# A nanobody against Cas2: aromatic packing and charged anchors

A tyrosine on a helix of Cas2, the CRISPR-associated endoribonuclease from Actinomycetes, offered its broad ring to a designed nanobody. Around it lay a patch of leucines bordered by charged side chains. All structures and binding outcomes described here were computed, and no affinity measurement backs them.

Target: MWAIVMFDLPVQTKEQRREATAYRHLLKDLGFQMVQLSVYARYSVTSATSLRLASTLSAYLPKGGEVRILRVTDRQWSQGFRFCNGDPSDIEQAPAPLLLF

Starting nanobody: QVQLVESGGGLVQAGGSLRLSCAASGSISSFVILGWYRQAPGKERELVAAIFLSGTTNYADSVKGRFTISRDNAKNTVYLQMNSLKPEDTAVYYCNFRDDKSILDDDPDGDYWGKGTPVTVSS

Residues are numbered sequentially along each chain. Initially, nanobody Ile33, Leu47, Ala50, Phe52 and Asn58 surrounded that tyrosine, target Tyr60. CDR2 also met target Asp29, while CDR3 covered target Leu30 and Leu53 and reached Arg52. Every mutation was made in the nanobody, and each variant was compared with the parent sequence, the best design up to that point.

## Asp111→Trp

Asp111→Trp was predicted to be strongly deleterious. The CDR3 aspartate had packed against target Arg52 and formed a salt bridge with it, whereas the variant could not be placed with confidence. Lost charge pairing or the bulk of the indole may have been responsible.

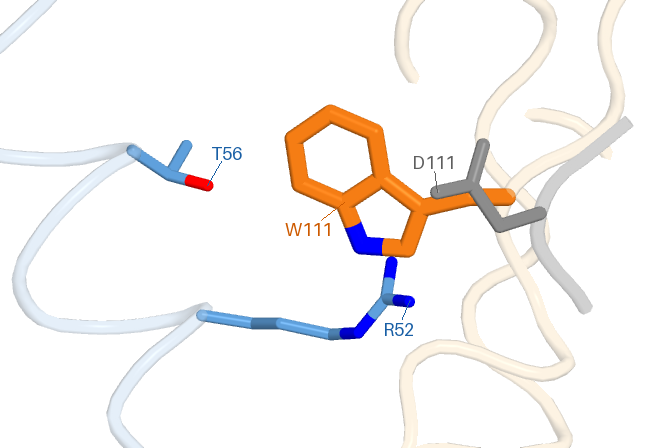
Asp111→Trp is laid onto the parent pose near target Arg52 and Thr56, with the old side chain gray, the new one orange and target residues blue. In every panel, a dashed line is a polar contact in that particular model; only those that persist from model to model count as bonds in the text.

## Ser54→Tyr

Ser54→Tyr gave a poorer predicted binder. This CDR2 serine had rested against target His25 and hydrogen-bonded through its backbone to Asp29. No reliable pose emerged with tyrosine, which was perhaps too large for so close an approach.

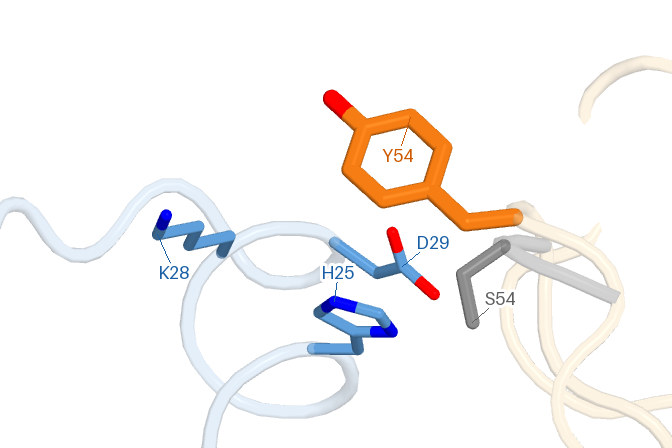
Ser54→Tyr is shown with target His25, Lys28 and Asp29.

## Asp106→Tyr

With Asp106→Tyr, the design scored far below the parent sequence. The CDR3 aspartate had hydrogen-bonded to target Ser50 and the backbone of Leu51 and Arg52. A compact carboxylate suits exposed backbone amides, and a phenol probably could not reproduce that arrangement. The variant's binding mode was uncertain.

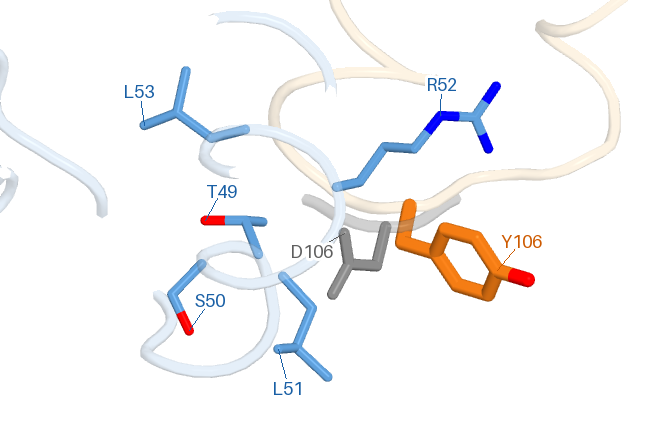
Asp106→Tyr is shown beside target Thr49 through Leu53.

## Thr57→Asp + Ser102→Glu

Thr57→Asp + Ser102→Glu was predicted to be highly deleterious. Thr57 in CDR2 had only grazed target Arg18, as had Ser102 in CDR3 with Arg52. Acids near arginines might seem complementary, yet no dependable complex resulted, and these faint contacts did not explain why.

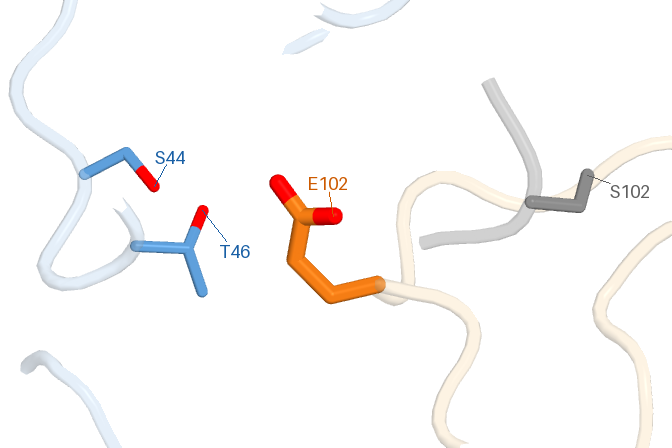
Ser102→Glu is laid onto the parent pose with target Ser44 and Thr46.

## Leu53→Arg + Ser54→Gly

Leu53→Arg + Ser54→Gly was predicted to be neutral, and the parent sequence was retained. Arginine hydrogen-bonded to the backbone of target Asp29, replacing leucine's packing and backbone bond there. Glycine kept serine's backbone bond to Asp29 but left His25. Elsewhere, nanobody Asp61 gained a salt bridge to target Lys63, and nanobody Leu104 lost its bond to target Ser50. Gains and losses apparently balanced.

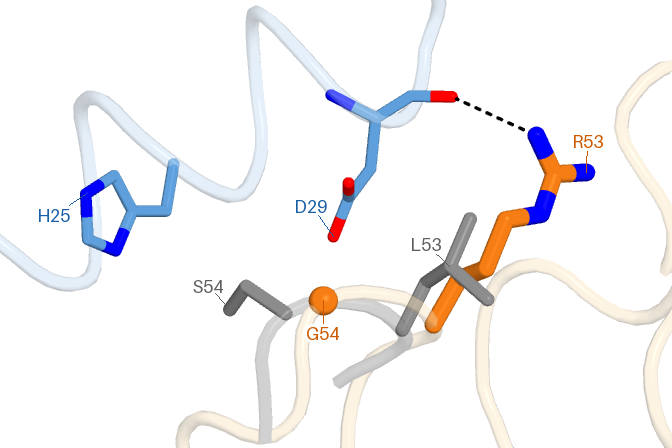
Leu53→Arg and Ser54→Gly are shown with target His25 and Asp29.

## Ile103→Leu

Ile103→Leu produced a much poorer predicted binder, with no trustworthy pose. This CDR3 isoleucine had packed against target Leu30, Leu53 and Thr56, while its backbone bonded to Ser50 and Leu53. Leucine has the same size but branches farther from the backbone, so shape appeared to matter beyond hydrophobicity.

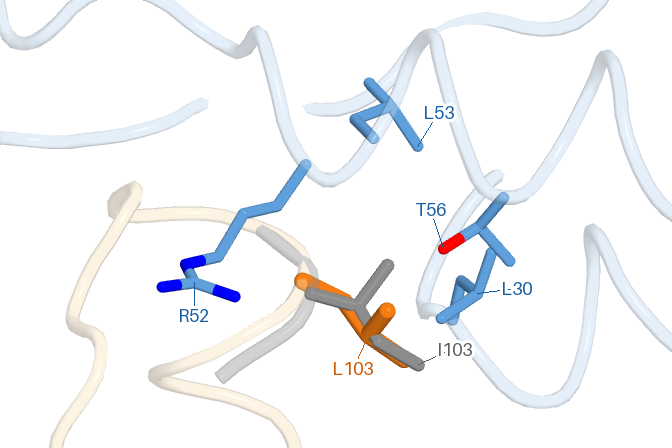
Ile103→Leu is shown among target Leu30, Arg52, Leu53 and Thr56.

## Ser54→Lys + Ser102→Asp

Ser54→Lys + Ser102→Asp scored far below the parent sequence. The serines had lain against target His25 and Asp29 and at the fringe of Arg52, respectively. Although each new charge had an opposite charge nearby, the complex could not be modelled confidently. Lysine may have crowded CDR2, but neither mutation was tested alone.

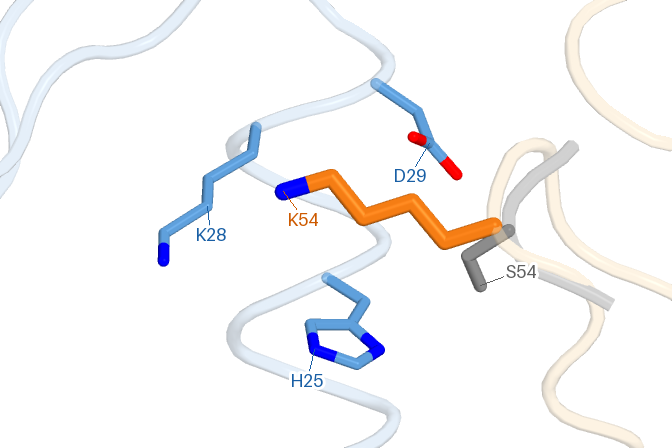
Ser54→Lys is laid onto the parent pose near target His25, Lys28 and Asp29.

## Asn58→Trp + Ile103→Trp

Asn58→Trp + Ile103→Trp was predicted to be deleterious. Asn58 in CDR2 had touched target Tyr60, and Ile103 had occupied the leucine patch. The variant found no convincing pose, possibly because one or both indoles overfilled surfaces that were already covered.

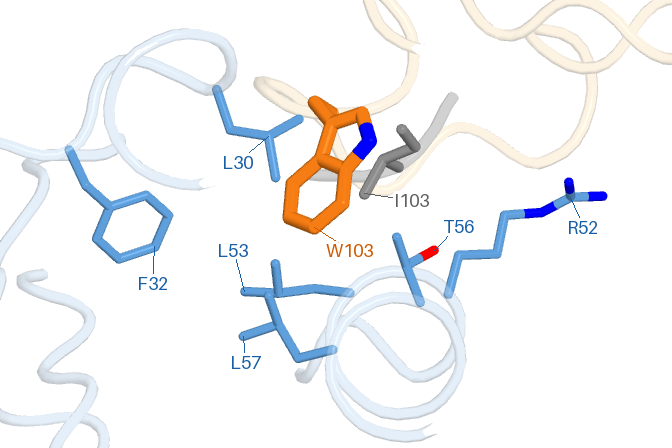
Ile103→Trp is laid onto the parent pose among target Leu30, Phe32, Leu53, Thr56 and Leu57.

## Ile103→Leu + Asp106→Ser

Combining Ile103→Leu with Asp106→Ser gave a far poorer predicted binder of uncertain orientation. The pair altered both the packing on the target's leucines and the hydrogen bonding around its Ser50. Because Ile103→Leu alone had scored very poorly, little could be inferred about the serine.

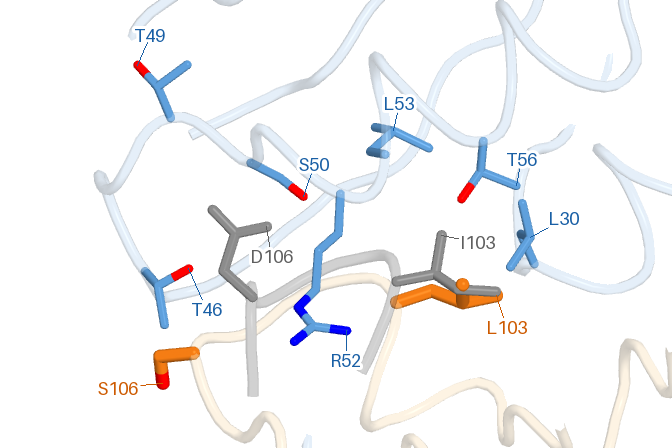
Ile103→Leu and Asp106→Ser are laid onto the parent pose near target Leu30, Ser50, Arg52 and Leu53.

## Ser102→Tyr

Ser102→Tyr was predicted to be beneficial and became the parent sequence. Where serine had scarcely reached target Arg52, tyrosine packed against it, plausibly because aromatic rings pair well with guanidinium groups. Nanobody Arg98 also ceased to lie near Arg52, perhaps easing repulsion. Nanobody Asp111 lost its packing and salt bridge there, showing that this ion pair was dispensable in the new setting.

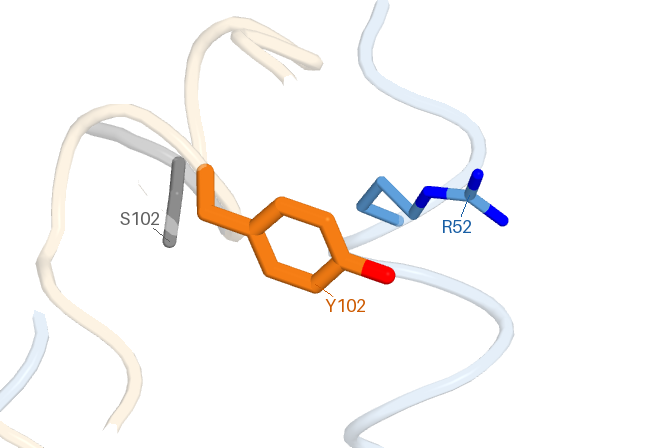
Ser102→Tyr is shown with target Arg52.

## Leu53→Arg + Asp100→Ala

Leu53→Arg + Asp100→Ala scored above the parent sequence, and both mutations were kept. Arginine preserved leucine's contacts with target Asp29 and added a salt bridge and a bond to its backbone. In CDR3, Asp100 had lacked a steady partner, whereas alanine brushed target Leu30. Nanobody Asp107 also gained a backbone bond to target Arg52. Charge pairing and removal of an unpaired acid could each have helped.

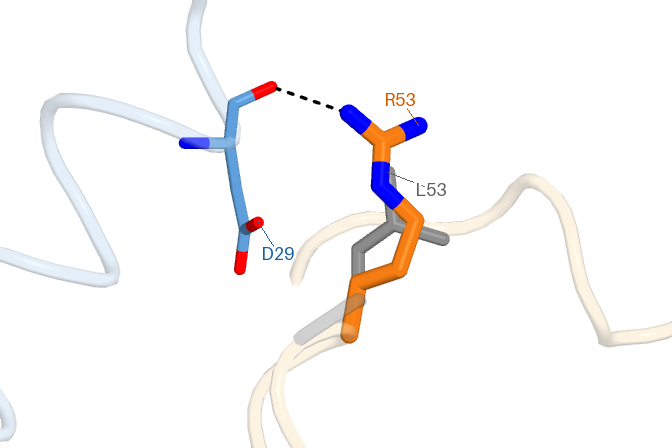
Leu53→Arg is shown with target Asp29.

## Ile33→Leu + Phe52→Leu

Ile33→Leu + Phe52→Leu was predicted to be severely deleterious. Both leucines still touched target Tyr60, but position 33 in CDR1 lost target Leu26, and position 52 in CDR2 lost Ala22. New contacts from nanobody Ala100 to target Leu30 and from nanobody Asp105 to target Arg52 apparently could not offset the looser packing.

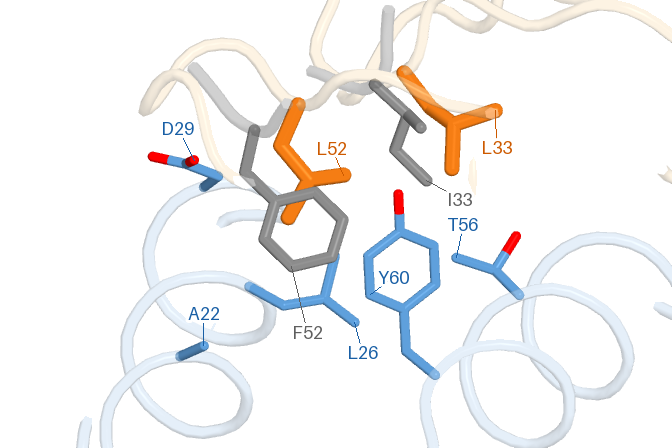
Ile33→Leu and Phe52→Leu are shown with target Ala22, Leu26 and Tyr60.

## Asp105→Thr + Asp109→Gly

Asp105→Thr + Asp109→Gly yielded a better predicted binder, which became the parent sequence. Asp105 had skimmed target Arg42, Ser44 and Thr46, whereas threonine bonded through its backbone to Ser50 and Arg52. Position 109 had no steady contact before or after. Removing these acids may have helped the strongly negative CDR3 settle, though their contributions were not separated.

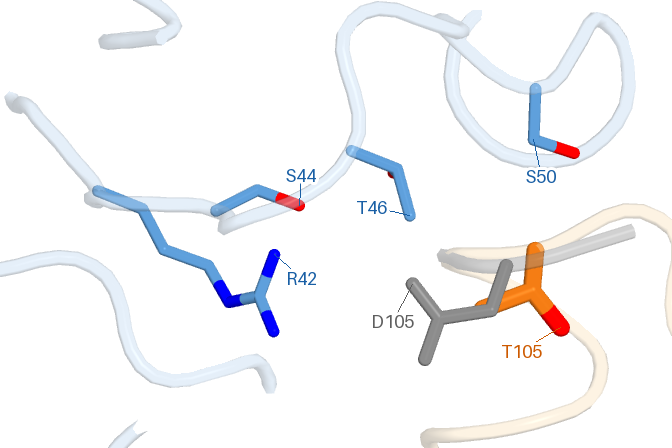
Asp105→Thr is shown with target Arg42, Ser44, Thr46 and Ser50.

## Ile33→Tyr + Tyr102→Phe

Ile33→Tyr + Tyr102→Phe scored far below the parent sequence. Tyr33 packed against and hydrogen-bonded to target Tyr60 but lost Leu26. Phe102 stayed on target Arg52 without the former backbone bond. Nanobody Ala50, Phe52 and Thr57 also lost contacts with target Tyr60, Ala22 and Arg18, respectively, suggesting that the larger residue at 33 had displaced CDR2.

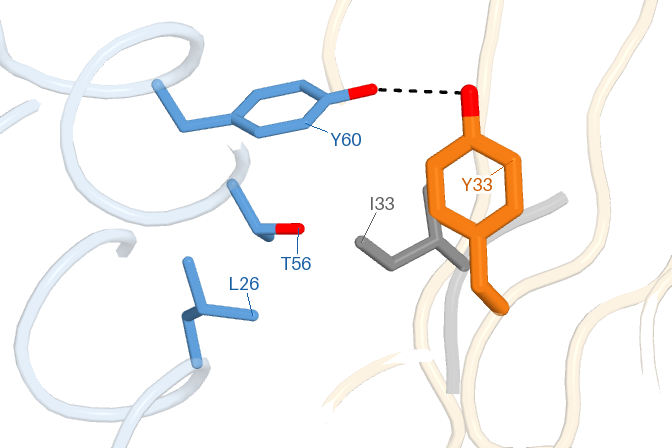
Ile33→Tyr is shown with target Leu26, Thr56 and Tyr60.

## Phe52→Leu + Asp106→Ser

Phe52→Leu + Asp106→Ser was predicted to be neutral and was not adopted. Leucine kept target Tyr60 but lost Ala22 and Leu26. Asp106 by now only skirted target Ser50 through Arg52, and serine did much the same. Nanobody Leu47, Thr57 and Lys64 lost their links to target Tyr60, Arg18 and Glu19. Tolerance of Phe52→Leu here hinted that Ile33→Leu had caused the earlier drop, although the backgrounds differed.

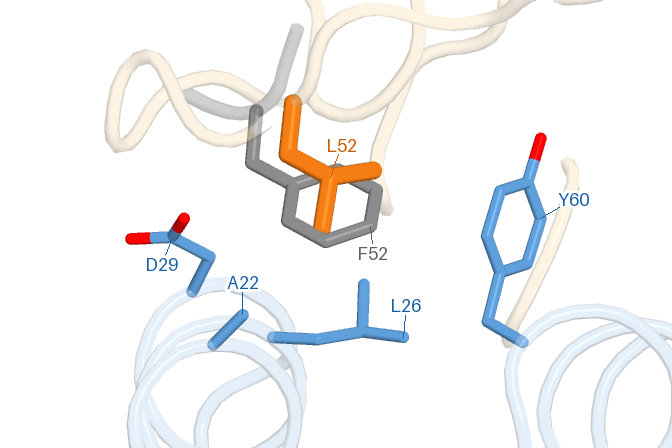
Phe52→Leu is shown with target Ala22, Leu26, Asp29 and Tyr60.

## Phe52→Thr + Thr56→Ser

Phe52→Thr + Thr56→Ser scored level with the parent sequence, which remained in place. Thr52 retained only target Tyr60, and CDR2 position 56 shifted from target Ala22 to Tyr60. Nanobody Ser54 and Ala100 gained packing on target Ala22 and Leu30, while nanobody Ile33 left target Leu26, and Leu47 and Ala50 left Tyr60. The interface seemed to accommodate smaller side chains by repacking.

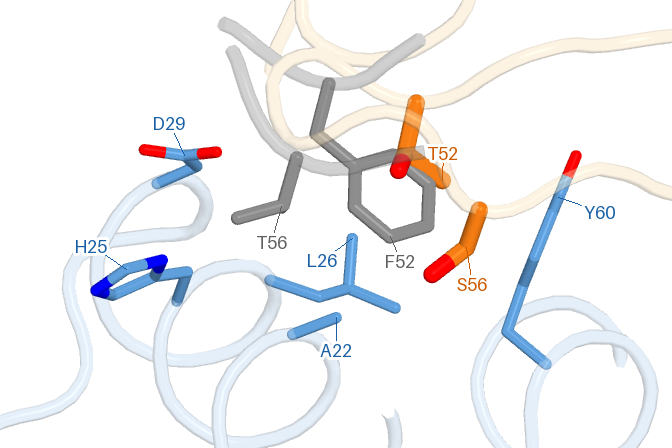
Phe52→Thr and Thr56→Ser are shown with target Ala22, His25, Leu26 and Tyr60.

## Phe31→Ile + Thr56→Gly

Phe31→Ile + Thr56→Gly was predicted to be beneficial, and both mutations were carried forward. Position 31 in CDR1 made no steady contact in either form, and glycine largely gave up threonine's packing on target Ala22. However, nanobody Arg53 and Ser54 gained hydrogen bonds to target Asp29. Glycine's flexibility may have let CDR2 sit better, but an indirect effect of Ile31 was also possible.

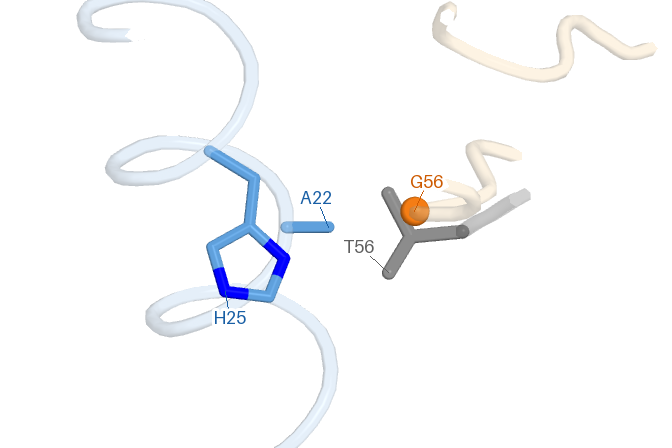
Thr56→Gly is shown with target Ala22 and His25.

## Ala50→Leu + Thr105→Gln

Ala50→Leu + Thr105→Gln made a much poorer predicted binder. Leucine still touched target Tyr60, but nanobody Leu47, Phe52 and Asn58 no longer did, as though the added bulk had pushed the ring away. Glutamine lost threonine's backbone bond to target Arg52. Salt bridges gained from nanobody Arg53 to target Asp29 and nanobody Lys64 to target Glu15 did not compensate.

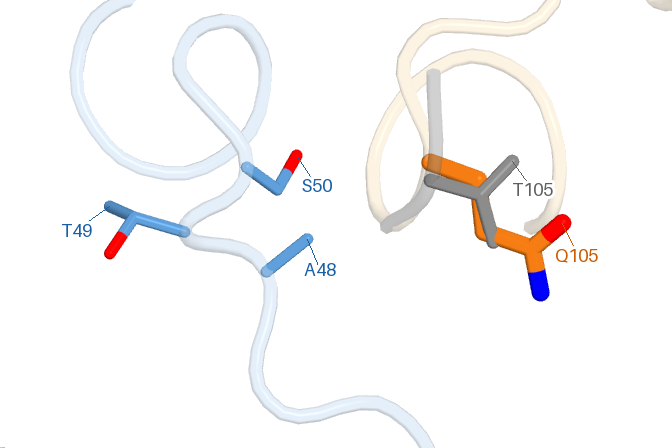
Thr105→Gln is shown with target Ala48, Thr49 and Ser50.

## What the target asked of a binder

The best design carried Phe31→Ile + Leu53→Arg + Thr56→Gly + Asp100→Ala + Ser102→Tyr + Asp105→Thr + Asp109→Gly. It scored far above the starting nanobody, and its interface was modelled with confidence.

Final nanobody: QVQLVESGGGLVQAGGSLRLSCAASGSISSIVILGWYRQAPGKERELVAAIFRSGGTNYADSVKGRFTISRDNAKNTVYLQMNSLKPEDTAVYYCNFRDAKYILTDDPGGDYWGKGTPVTVSS

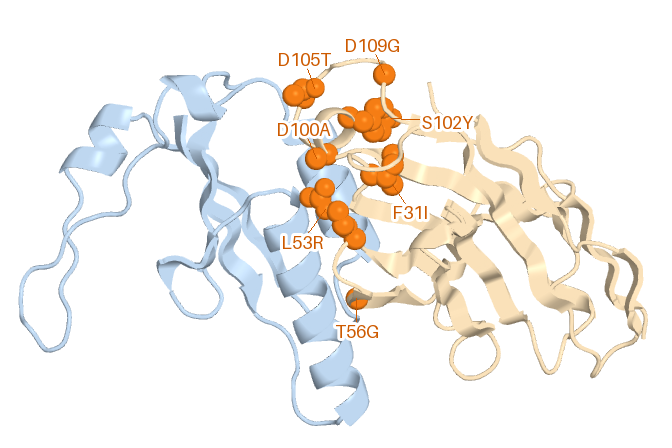
The final complex is shown with the target pale blue, the nanobody pale orange and the mutated side chains as orange spheres.

The predictions favored close-fitting hydrophobic contacts at the center. Nanobody Ile103 and Leu104 covered target Leu30 and Leu53, while Ile33 spanned target Leu26 and Tyr60. A small Ala50 left room for nanobody Leu47, Phe52 and Asn58 around that ring, although position 52 tolerated smaller residues in some combinations.

At the edges, target Arg52 was best served by an aromatic Tyr102 and backbone bonds from nanobody positions 102, 105 and 107. Target Asp29 suited hydrogen bonding from Arg53 and a small Ser54, with glycine nearby at 56. Nanobody Thr57 and Lys64 added polar links to target Arg18 and Glu19.

The predictions disfavored replacing nanobody Ile103, even with its isomer, and placing bulky aromatics at 54, 106 or 111 of the starting design. Combinations that altered Ile33, enlarged Ala50 or put an acid at 102 also scored poorly. Overall, they favored preserving the shape of the core and shedding CDR3 acids that lacked a steady partner.